# Editing a nanobody against a DUF6894 protein

The target is a DUF6894 domain-containing protein from Rhizobiaceae.

Target sequence: MPHFYFNLVDHEGFSGGEEAYAFPDVATALVEAEIVLAEMALDGLPQGPLGRLEVEVLDEARVCVGKVSLELRRQIFP

Starting nanobody, numbered sequentially along the chain: QVQLVESGGGLVQAGDSLRLSCAASGLTSSNNEMGWFRQAPGREREFVASISSSGGETYGTDSVKGRFAISRDNAKNTMYLQMNSLKPEDTAVYYCAAPVFYSYGIGLRYWGQGTQVTVSS

This is the structural model for those sequences.
């Protein structure tokens, strides 16, 4: 079963870097990354200059094999 | 939702004391260490002090050691910074911060809005 690393991109956050997690494939690992992003959104919608939270999924060689991002856009109409 | 709200800042004279408070809400994890950071005009934000989730372990940067004391009251979800013997170089916006941990080794540090401390000579 392949192993993946998860990394939070471009934030003053913590990434797990050292531990790998086993999933059947990249698609399953990305679904798990989506769940983490949803949990983070419940704690506070993304704010700051980028306006998004992004998790990348890395393979066993530390090569990025997928990304998931959550972005909030707000528009006030006259 | 995680919210951190600082209070207790103000304008004081050198040698005076201030106590900052950080009221936290939405922190449901037992692993919530907390800390104080500060940012002086034209400088990068710097670490000041931190306290373990239980309050039993504290750490402070060298420039504030012996003058600042960090504490917390977990019943009120509030962290404090007692600042004694204040100096003009302590002038800054003070921020409280707390990490929140998620699955797969991911964490995100959350920040308050900041409270201004100004120390006149």
């Amino acid at each position: 079963m392949p192993h993946f690393y998860f990394n939070l991109v471009d934030h003053e956050g913590f990434s797990g870097g050292e531990e790998a997690y086993a999933f059947p494939d990249v698609a399953t690992a990305l679904v798990e990354a989506e769940i983490v992003l949803a949990e983070m959104a419940l704690d506070g919608l993304p704010q700051g200059p980028l306006g998004r939270l992004e998790v990348e999924v890395l393979d066993e060689a530390r090569v990025c094999v997928g990304k998931v991002s959550l972005e909030l856009r707000r528009q006030i109409f006259p | 939702q995680v919210q951190l709200v600082e209070s207790g800042g103000g304008l004081v004279q050198a040698g005076d004391s201030l106590r900052l408070s950080c009221a936290a809400s939405g922190l449901t994890s037992s692993n919530n260490e907390m800390g104080w950071f500060r940012q002086a005009p034209g400088r990068e934000r710097e670490f000041v002090a931190s306290i373990s989730s239980s309050g039993g372990e504290t750490y402070g940067t060298d420039s504030v050691k012996g003058r600042f004391a960090i504490s917390r009251d977990n019943a009120k979800n509030t962290m404090y910074l007692q600042m004694n013997s204040l100096k003009p170089e302590d002038t800054a916006v003070y921020y409280c911060a707390a990490p929140v941990f998620y699955s797969y080794g991911i964490g995100l540090r959350y920040w308050g809005q900041g409270t201004q401390v100004t120390v006149s000579s």

All structures and outcomes here are computed predictions, and none comes from an assay.

## CDR3 and the target's hydrophobic surface

What happens when the nanobody receives Y104L and L108Y?

Prediction: The pair is strongly disfavored by the calculation, and no reliable pose emerges. Binder Y104 originally lies against target F6, Y21, F23, E32 and V36 and hydrogen-bonds to E32, while binder L108 meets target L8, H11 and M40. Leucine may fill the aromatic patch poorly, or tyrosine may crowd its new site.

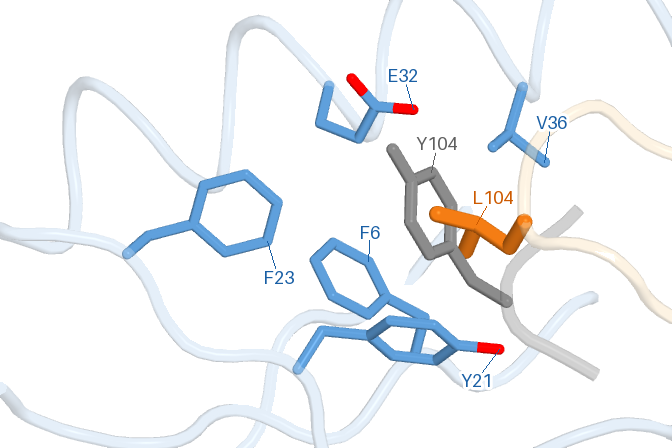
Y104L beside target F6, Y21 and F23, with the old side chain gray, the new orange and target residues blue. Dashes in these pictures mark polar contacts in a single prediction; the text goes by what most predictions agree on, which may be fewer bonds.

How do S103T, Y104E, L108D and R109F fare?

Prediction: This candidate is expected to be severely damaging, with no dependable pose. Binder S103 and R109 only graze the target, so the likelier cost is placing acids at hydrophobic sites, one beside the target's own acidic E32.

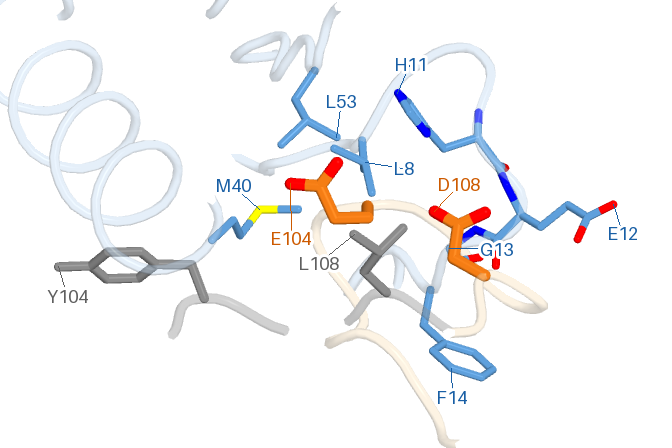
Y104E and L108D overlaid on the earlier pose, near target L8, H11 and M40.

What about V100A, F101L, G107Q and R109H?

Prediction: The calculation disfavors them. Binder 101 leaves target F14, and 107 loses its backbone hydrogen bond to that residue. A100 still brushes target D43, while H109 has no lasting contact. Weaker attachment to the F14 loop may explain the result.

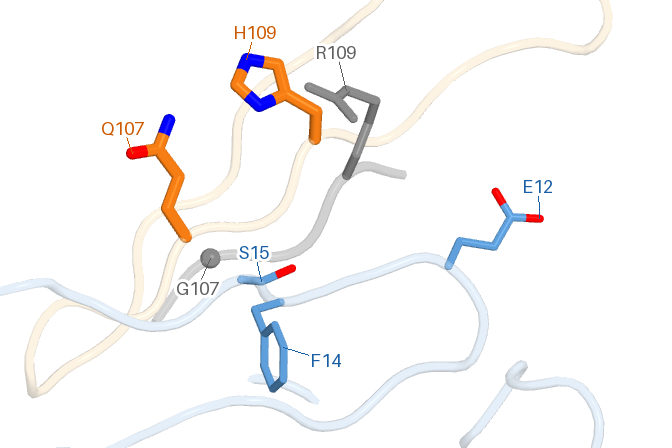
G107Q and R109H near target E12, F14 and S15.

What do I106L and L108R do?

Prediction: Together they are advantageous, making this the best design so far. Binder L106 keeps target F6, V36 and V55 and adds N7 and L8. Binder R108 packs against target L8, M40 and L53, forms a salt bridge with D10 and hydrogen-bonds to the backbone of M40 and G44. Arginine's greasy stem and polar tip seem to suit this mixed surface.

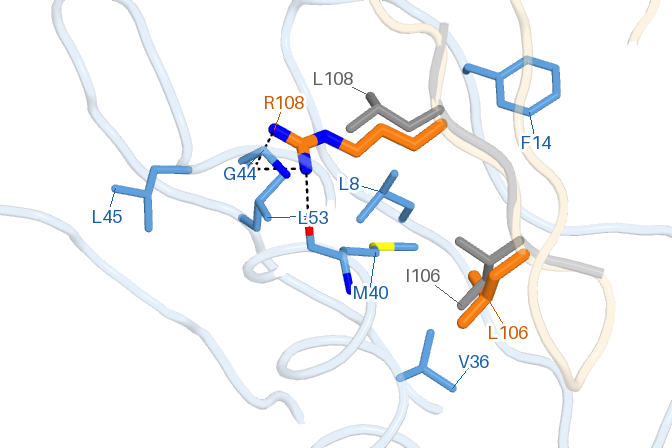
I106L and L108R among target L8, V36, M40 and G44.

What follows from adding Y104F and G107S?

Prediction: The calculation favors this pair, and both edits carry forward. Binder F104 keeps the ring's packing but gives up the hydrogen bond to target E32. Binder 107, previously in faint contact, gains a backbone hydrogen bond to target S15. That may help, though neither edit is tested alone.

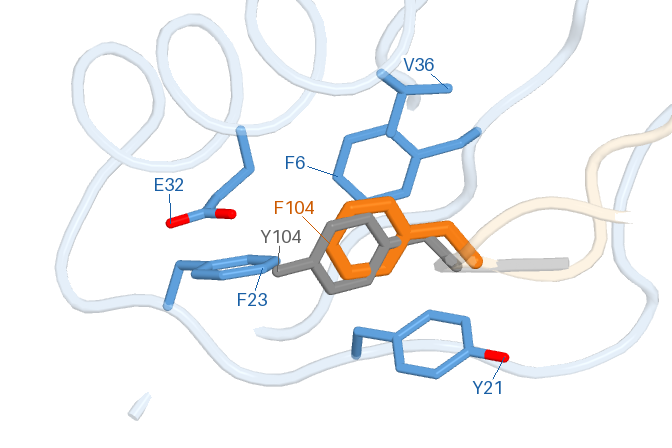
Y104F against target F6, Y21, F23, E32 and V36.

## Around the target's M40 and L8

How does the best design so far respond to Y102K and R108W?

Prediction: The edits are highly damaging, leaving no credible pose. Binder Y102 lies on target V36, E39 and M40 and hydrogen-bonds to D43. Lysine lacks its broad ring, and tryptophan probably cannot reproduce binder R108's bonds to the target backbone.

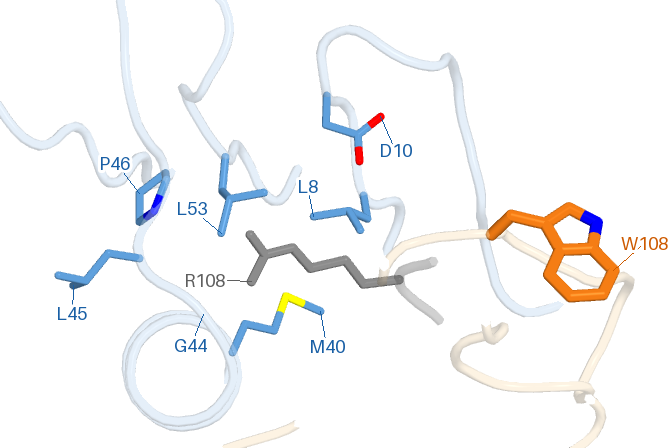
R108W overlaid on the earlier pose, near target M40, G44 and L53.

What is the effect of L106Y with S107D?

Prediction: The calculation heavily disfavors the pair and finds no reliable arrangement. Binder L106 sits among target F6, N7, L8 and V55, where tyrosine may be too large. Replacing binder S107, which bonds to target S15, with aspartate also brings charge toward an acidic target.

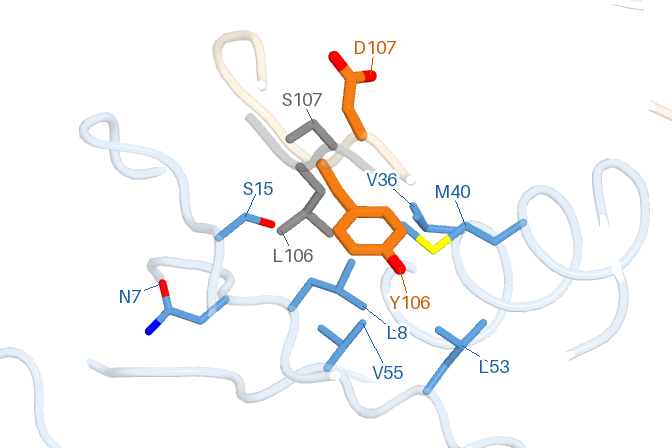
L106Y and S107D overlaid on the earlier pose, near target L8, S15 and V55.

And L106Y with Y110E?

Prediction: This too is severely damaging, without a trustworthy pose. Binder Y110 hydrogen-bonds to the backbone of target M40 and rests on D43, which could repel glutamate. The shared L106Y edit again suggests crowding, but the partner edits could also be responsible.

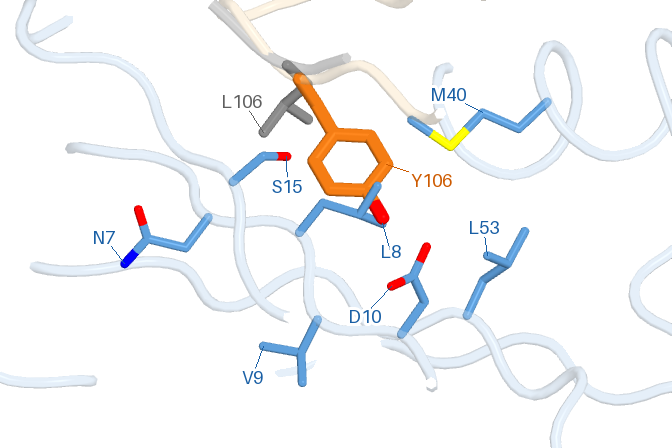
L106Y overlaid on the earlier pose, near target N7, L8 and M40.

Where do S107F and R108H lead?

Prediction: They are strongly disfavored, and the pose shifts. Binder F107 trades the bond to target S15 for packing on F6 and L8, while binder L106 loses F6. Binder H108 abandons target M40, G44 and L53 for a backbone bond with G16. The new ring may displace the loop.

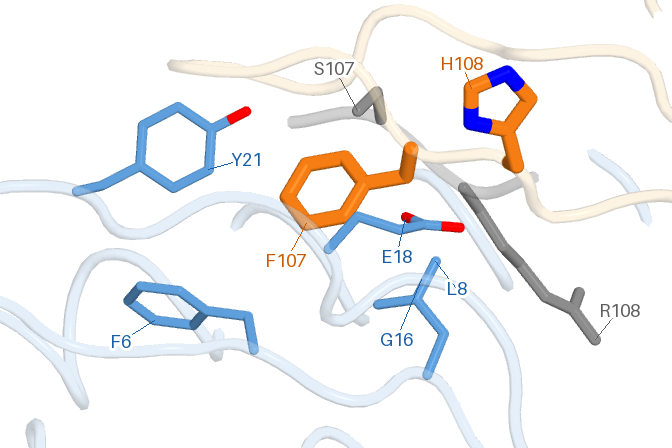
S107F and R108H near target F6, L8 and G16, with the old binder overlaid on the new pose.

## The aromatic patch and the target's D43

What comes of V100Y, S103I, F104I and S107Q?

Prediction: The set is expected to be very damaging, and no convincing pose forms. Binder 104 loses the ring that meets target F6, Y21 and F23. Larger side chains at binder 100, 103 and 107 may add crowding near target D43, V36 and S15, respectively.

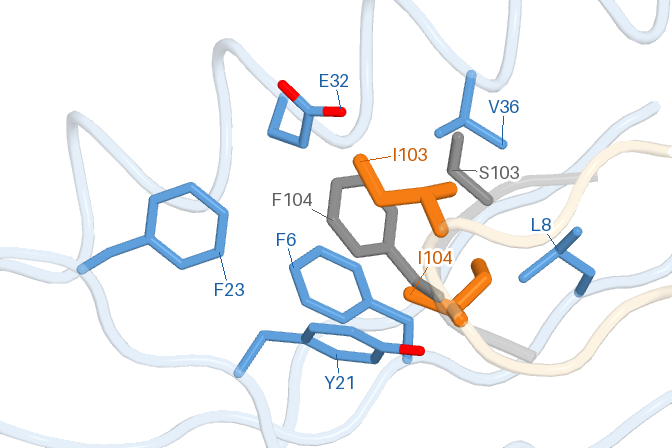
F104I and S103I near target F6, Y21, F23 and V36.

How do F104Y and Y110N compare with the best design so far?

Prediction: The pair is disfavored by the calculation. Binder Y104 regains its hydrogen bond to target E32. Binder N110 bonds to the backbone of target D43, but loses tyrosine's packing there and its bond to M40. That loss is a plausible cost.

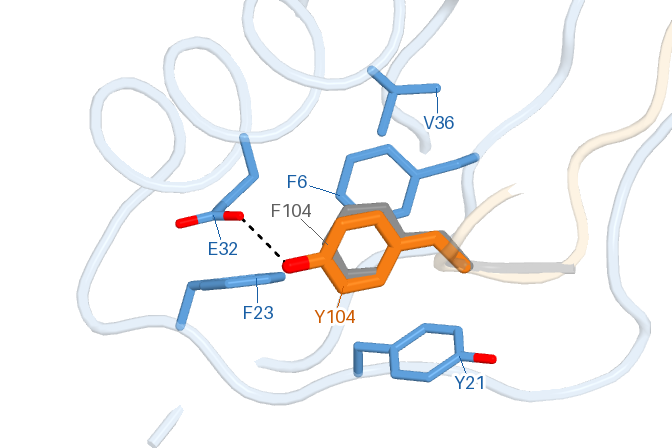
F104Y beside target F6, Y21, F23 and E32.

What happens with G105S and Y110F?

Prediction: These edits are highly damaging, and the nanobody moves. Binder 105 goes from skimming target G16, G17 and Y21 to skimming E39. Binder F110 makes no steady contact, and binder W111 loses its bond to target E12. The loop may need glycine's flexibility, tyrosine's hydroxyl, or both.

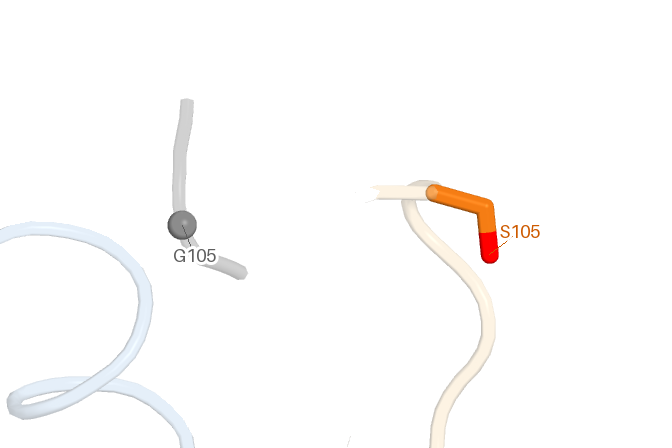
G105S, with the old binder overlaid on the new pose and no target residue close enough to draw.

What about G56D, P99T, V100I and F104Y?

Prediction: The combination is advantageous and becomes the best design so far. Binder I100 packs on target D43, which valine only grazed, and binder Y104 again bonds to target E32. Binder L106 regains target V36, while binder Y110 loses its bond to M40. Binder 56 and 99 have no steady contact before or after, so contacts cannot explain any contribution they make.

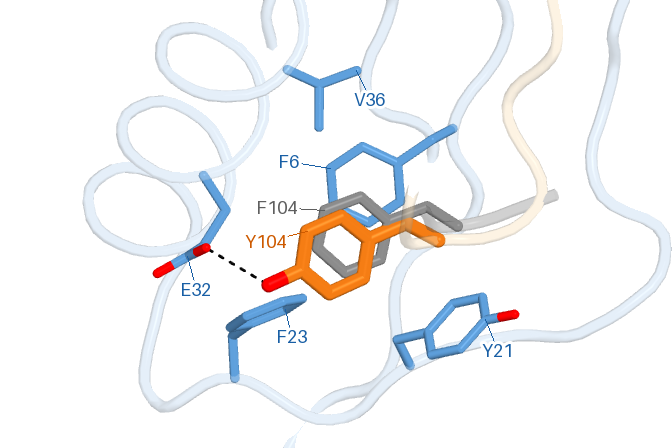
F104Y among target F6, Y21, F23, E32 and V36.

## Side chains along CDR3

What do Y104A and Y110A do to this design?

Prediction: The calculation strongly disfavors them. Binder A104 retains only target F6, and binder 110 leaves target D43. Binder S103 picks up a hydrogen bond to target E32, apparently too little to replace the lost rings.

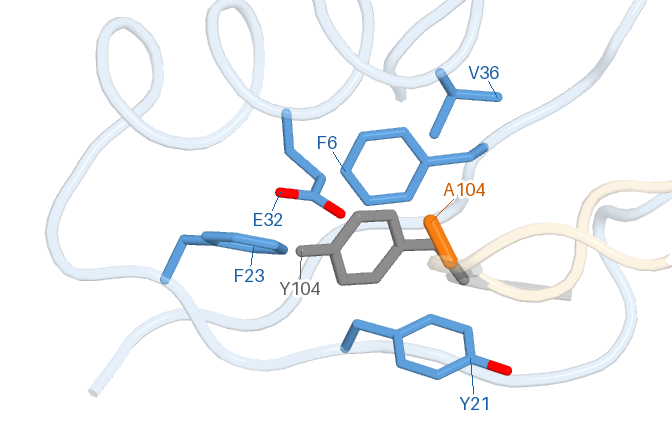
Y104A near target F6, Y21, F23 and E32.

How do Y102L, S107T, R109T and Y110L fare?

Prediction: They are severely damaging. Binder L102 keeps only target E39, losing V36, M40 and the bond to D43, and binder L110 also leaves D43. Binder T107 gains hydrogen bonding to target S15, and binder T109 brushes E12. These gains seem unable to offset lost packing along the target helix.

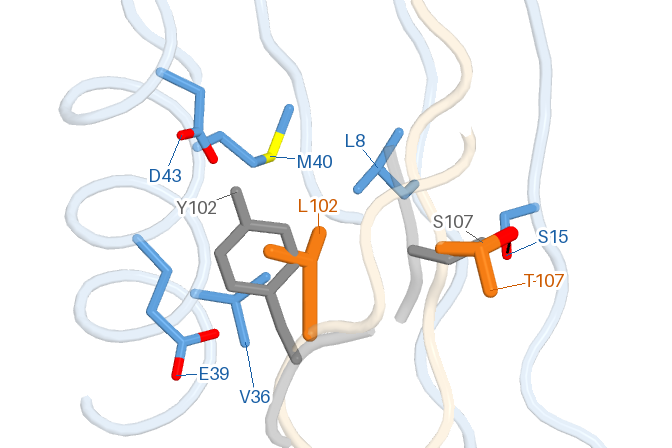
Y102L and S107T near target S15, V36, E39 and M40.

What is the result of L106I with R108A?

Prediction: This candidate is heavily disfavored. Binder I106 keeps target F6, V36 and V55 but loses N7 and L8. Binder A108 merely skims target F14 and M40, giving up arginine's packing and backbone bonds. The starting design also has I106, making alanine the stronger suspect.

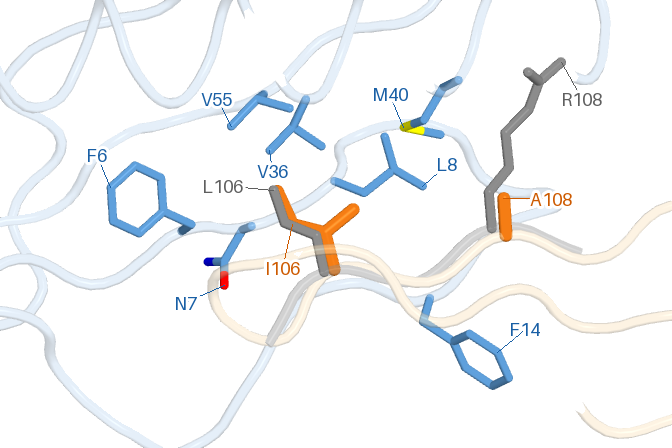
L106I and R108A near target F6, L8, M40 and V55.

And Y104D with Y110L?

Prediction: The pair is expected to be very damaging. Binder D104 keeps target Y21 and E32 but loses F6, F23 and V36, and its charge probably repels E32. Binder L110 again loses target D43.

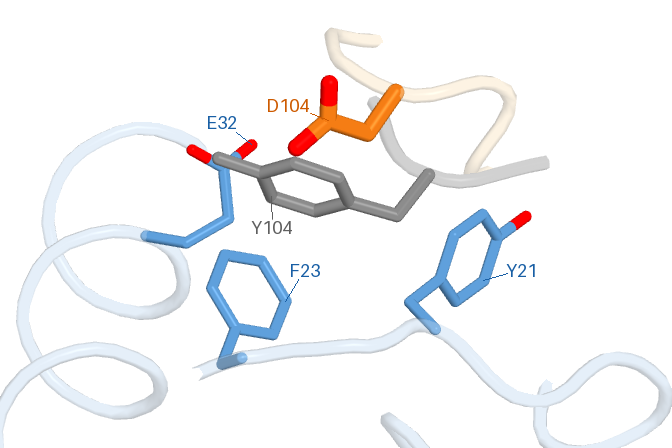
Y104D near target Y21, F23 and E32, with the old binder overlaid on the new pose.

What follows from S103F and Y110A?

Prediction: Both together are strongly disfavored. Binder F103 only grazes target V36, as serine does, while binder A110 loses target D43. These modest contact changes do not fully explain so large a decline.

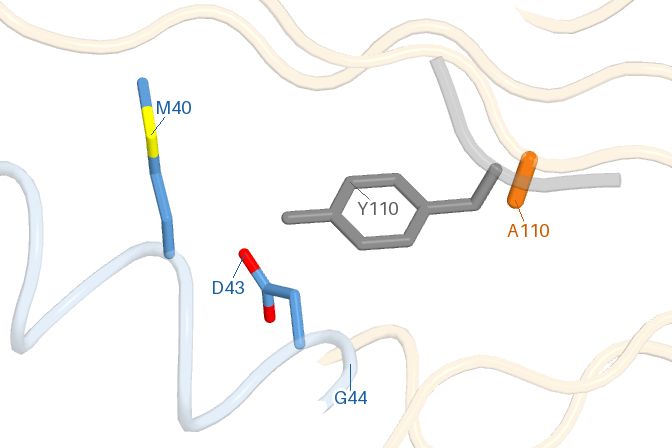
Y110A near target M40, D43 and G44.

How do Y102S, S103Y, G105K and S107D turn out?

Prediction: The set is severely damaging, with no reliable pose. Serine removes binder Y102's ring from target V36, E39 and M40. The other edits put bulk or charge where small binder residues lightly touch the target, possibly distorting the loop.

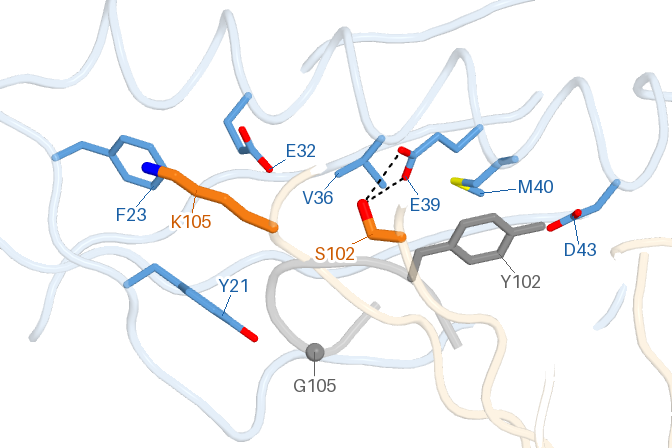
Y102S and G105K near target Y21, V36, E39 and M40.

## What the target wants from a binder

The best design overall carries G56D, P99T, V100I, I106L, G107S and L108R. The calculation favors it strongly over the start and models its interface with confidence.

Final sequence: QVQLVESGGGLVQAGDSLRLSCAASGLTSSNNEMGWFRQAPGREREFVASISSSGDETYGTDSVKGRFAISRDNAKNTMYLQMNSLKPEDTAVYYCAATIFYSYGLSRRYWGQGTQVTVSS

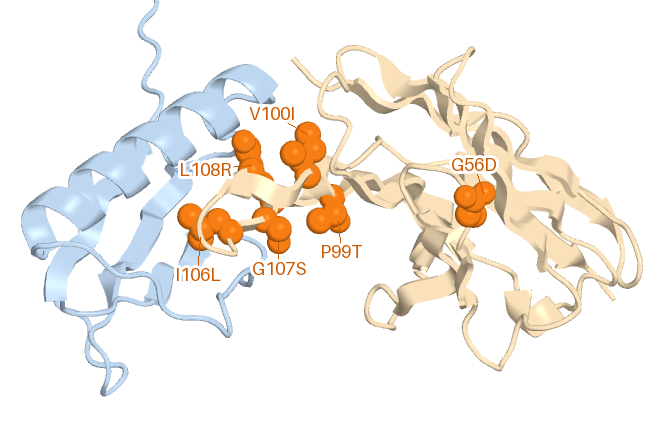
The final complex, target pale blue and binder pale orange, with side chains that differ from the start as orange spheres.

Every candidate combines edits, so preferences at single positions are inferences. The predictions favor an interface carried by alternating CDR3 side chains. Binder 104 needs an aromatic ring, tyrosine or phenylalanine, against target F6, Y21 and F23. Binder 106 suits leucine against target F6, L8 and V55. Binder 108 suits arginine, which packs on target M40 and L53 while bonding to the backbone.

Tyrosines at binder 102 and 110 cover the target helix around D43, supported by binder I100 and V2, while binder W111 holds target E12. The predictions also favor keeping binder 103, 105 and 107 small. They argue against acids at binder 104 or 108, bulky rings at 106 to 108, and trimming the side chains that carry the interface.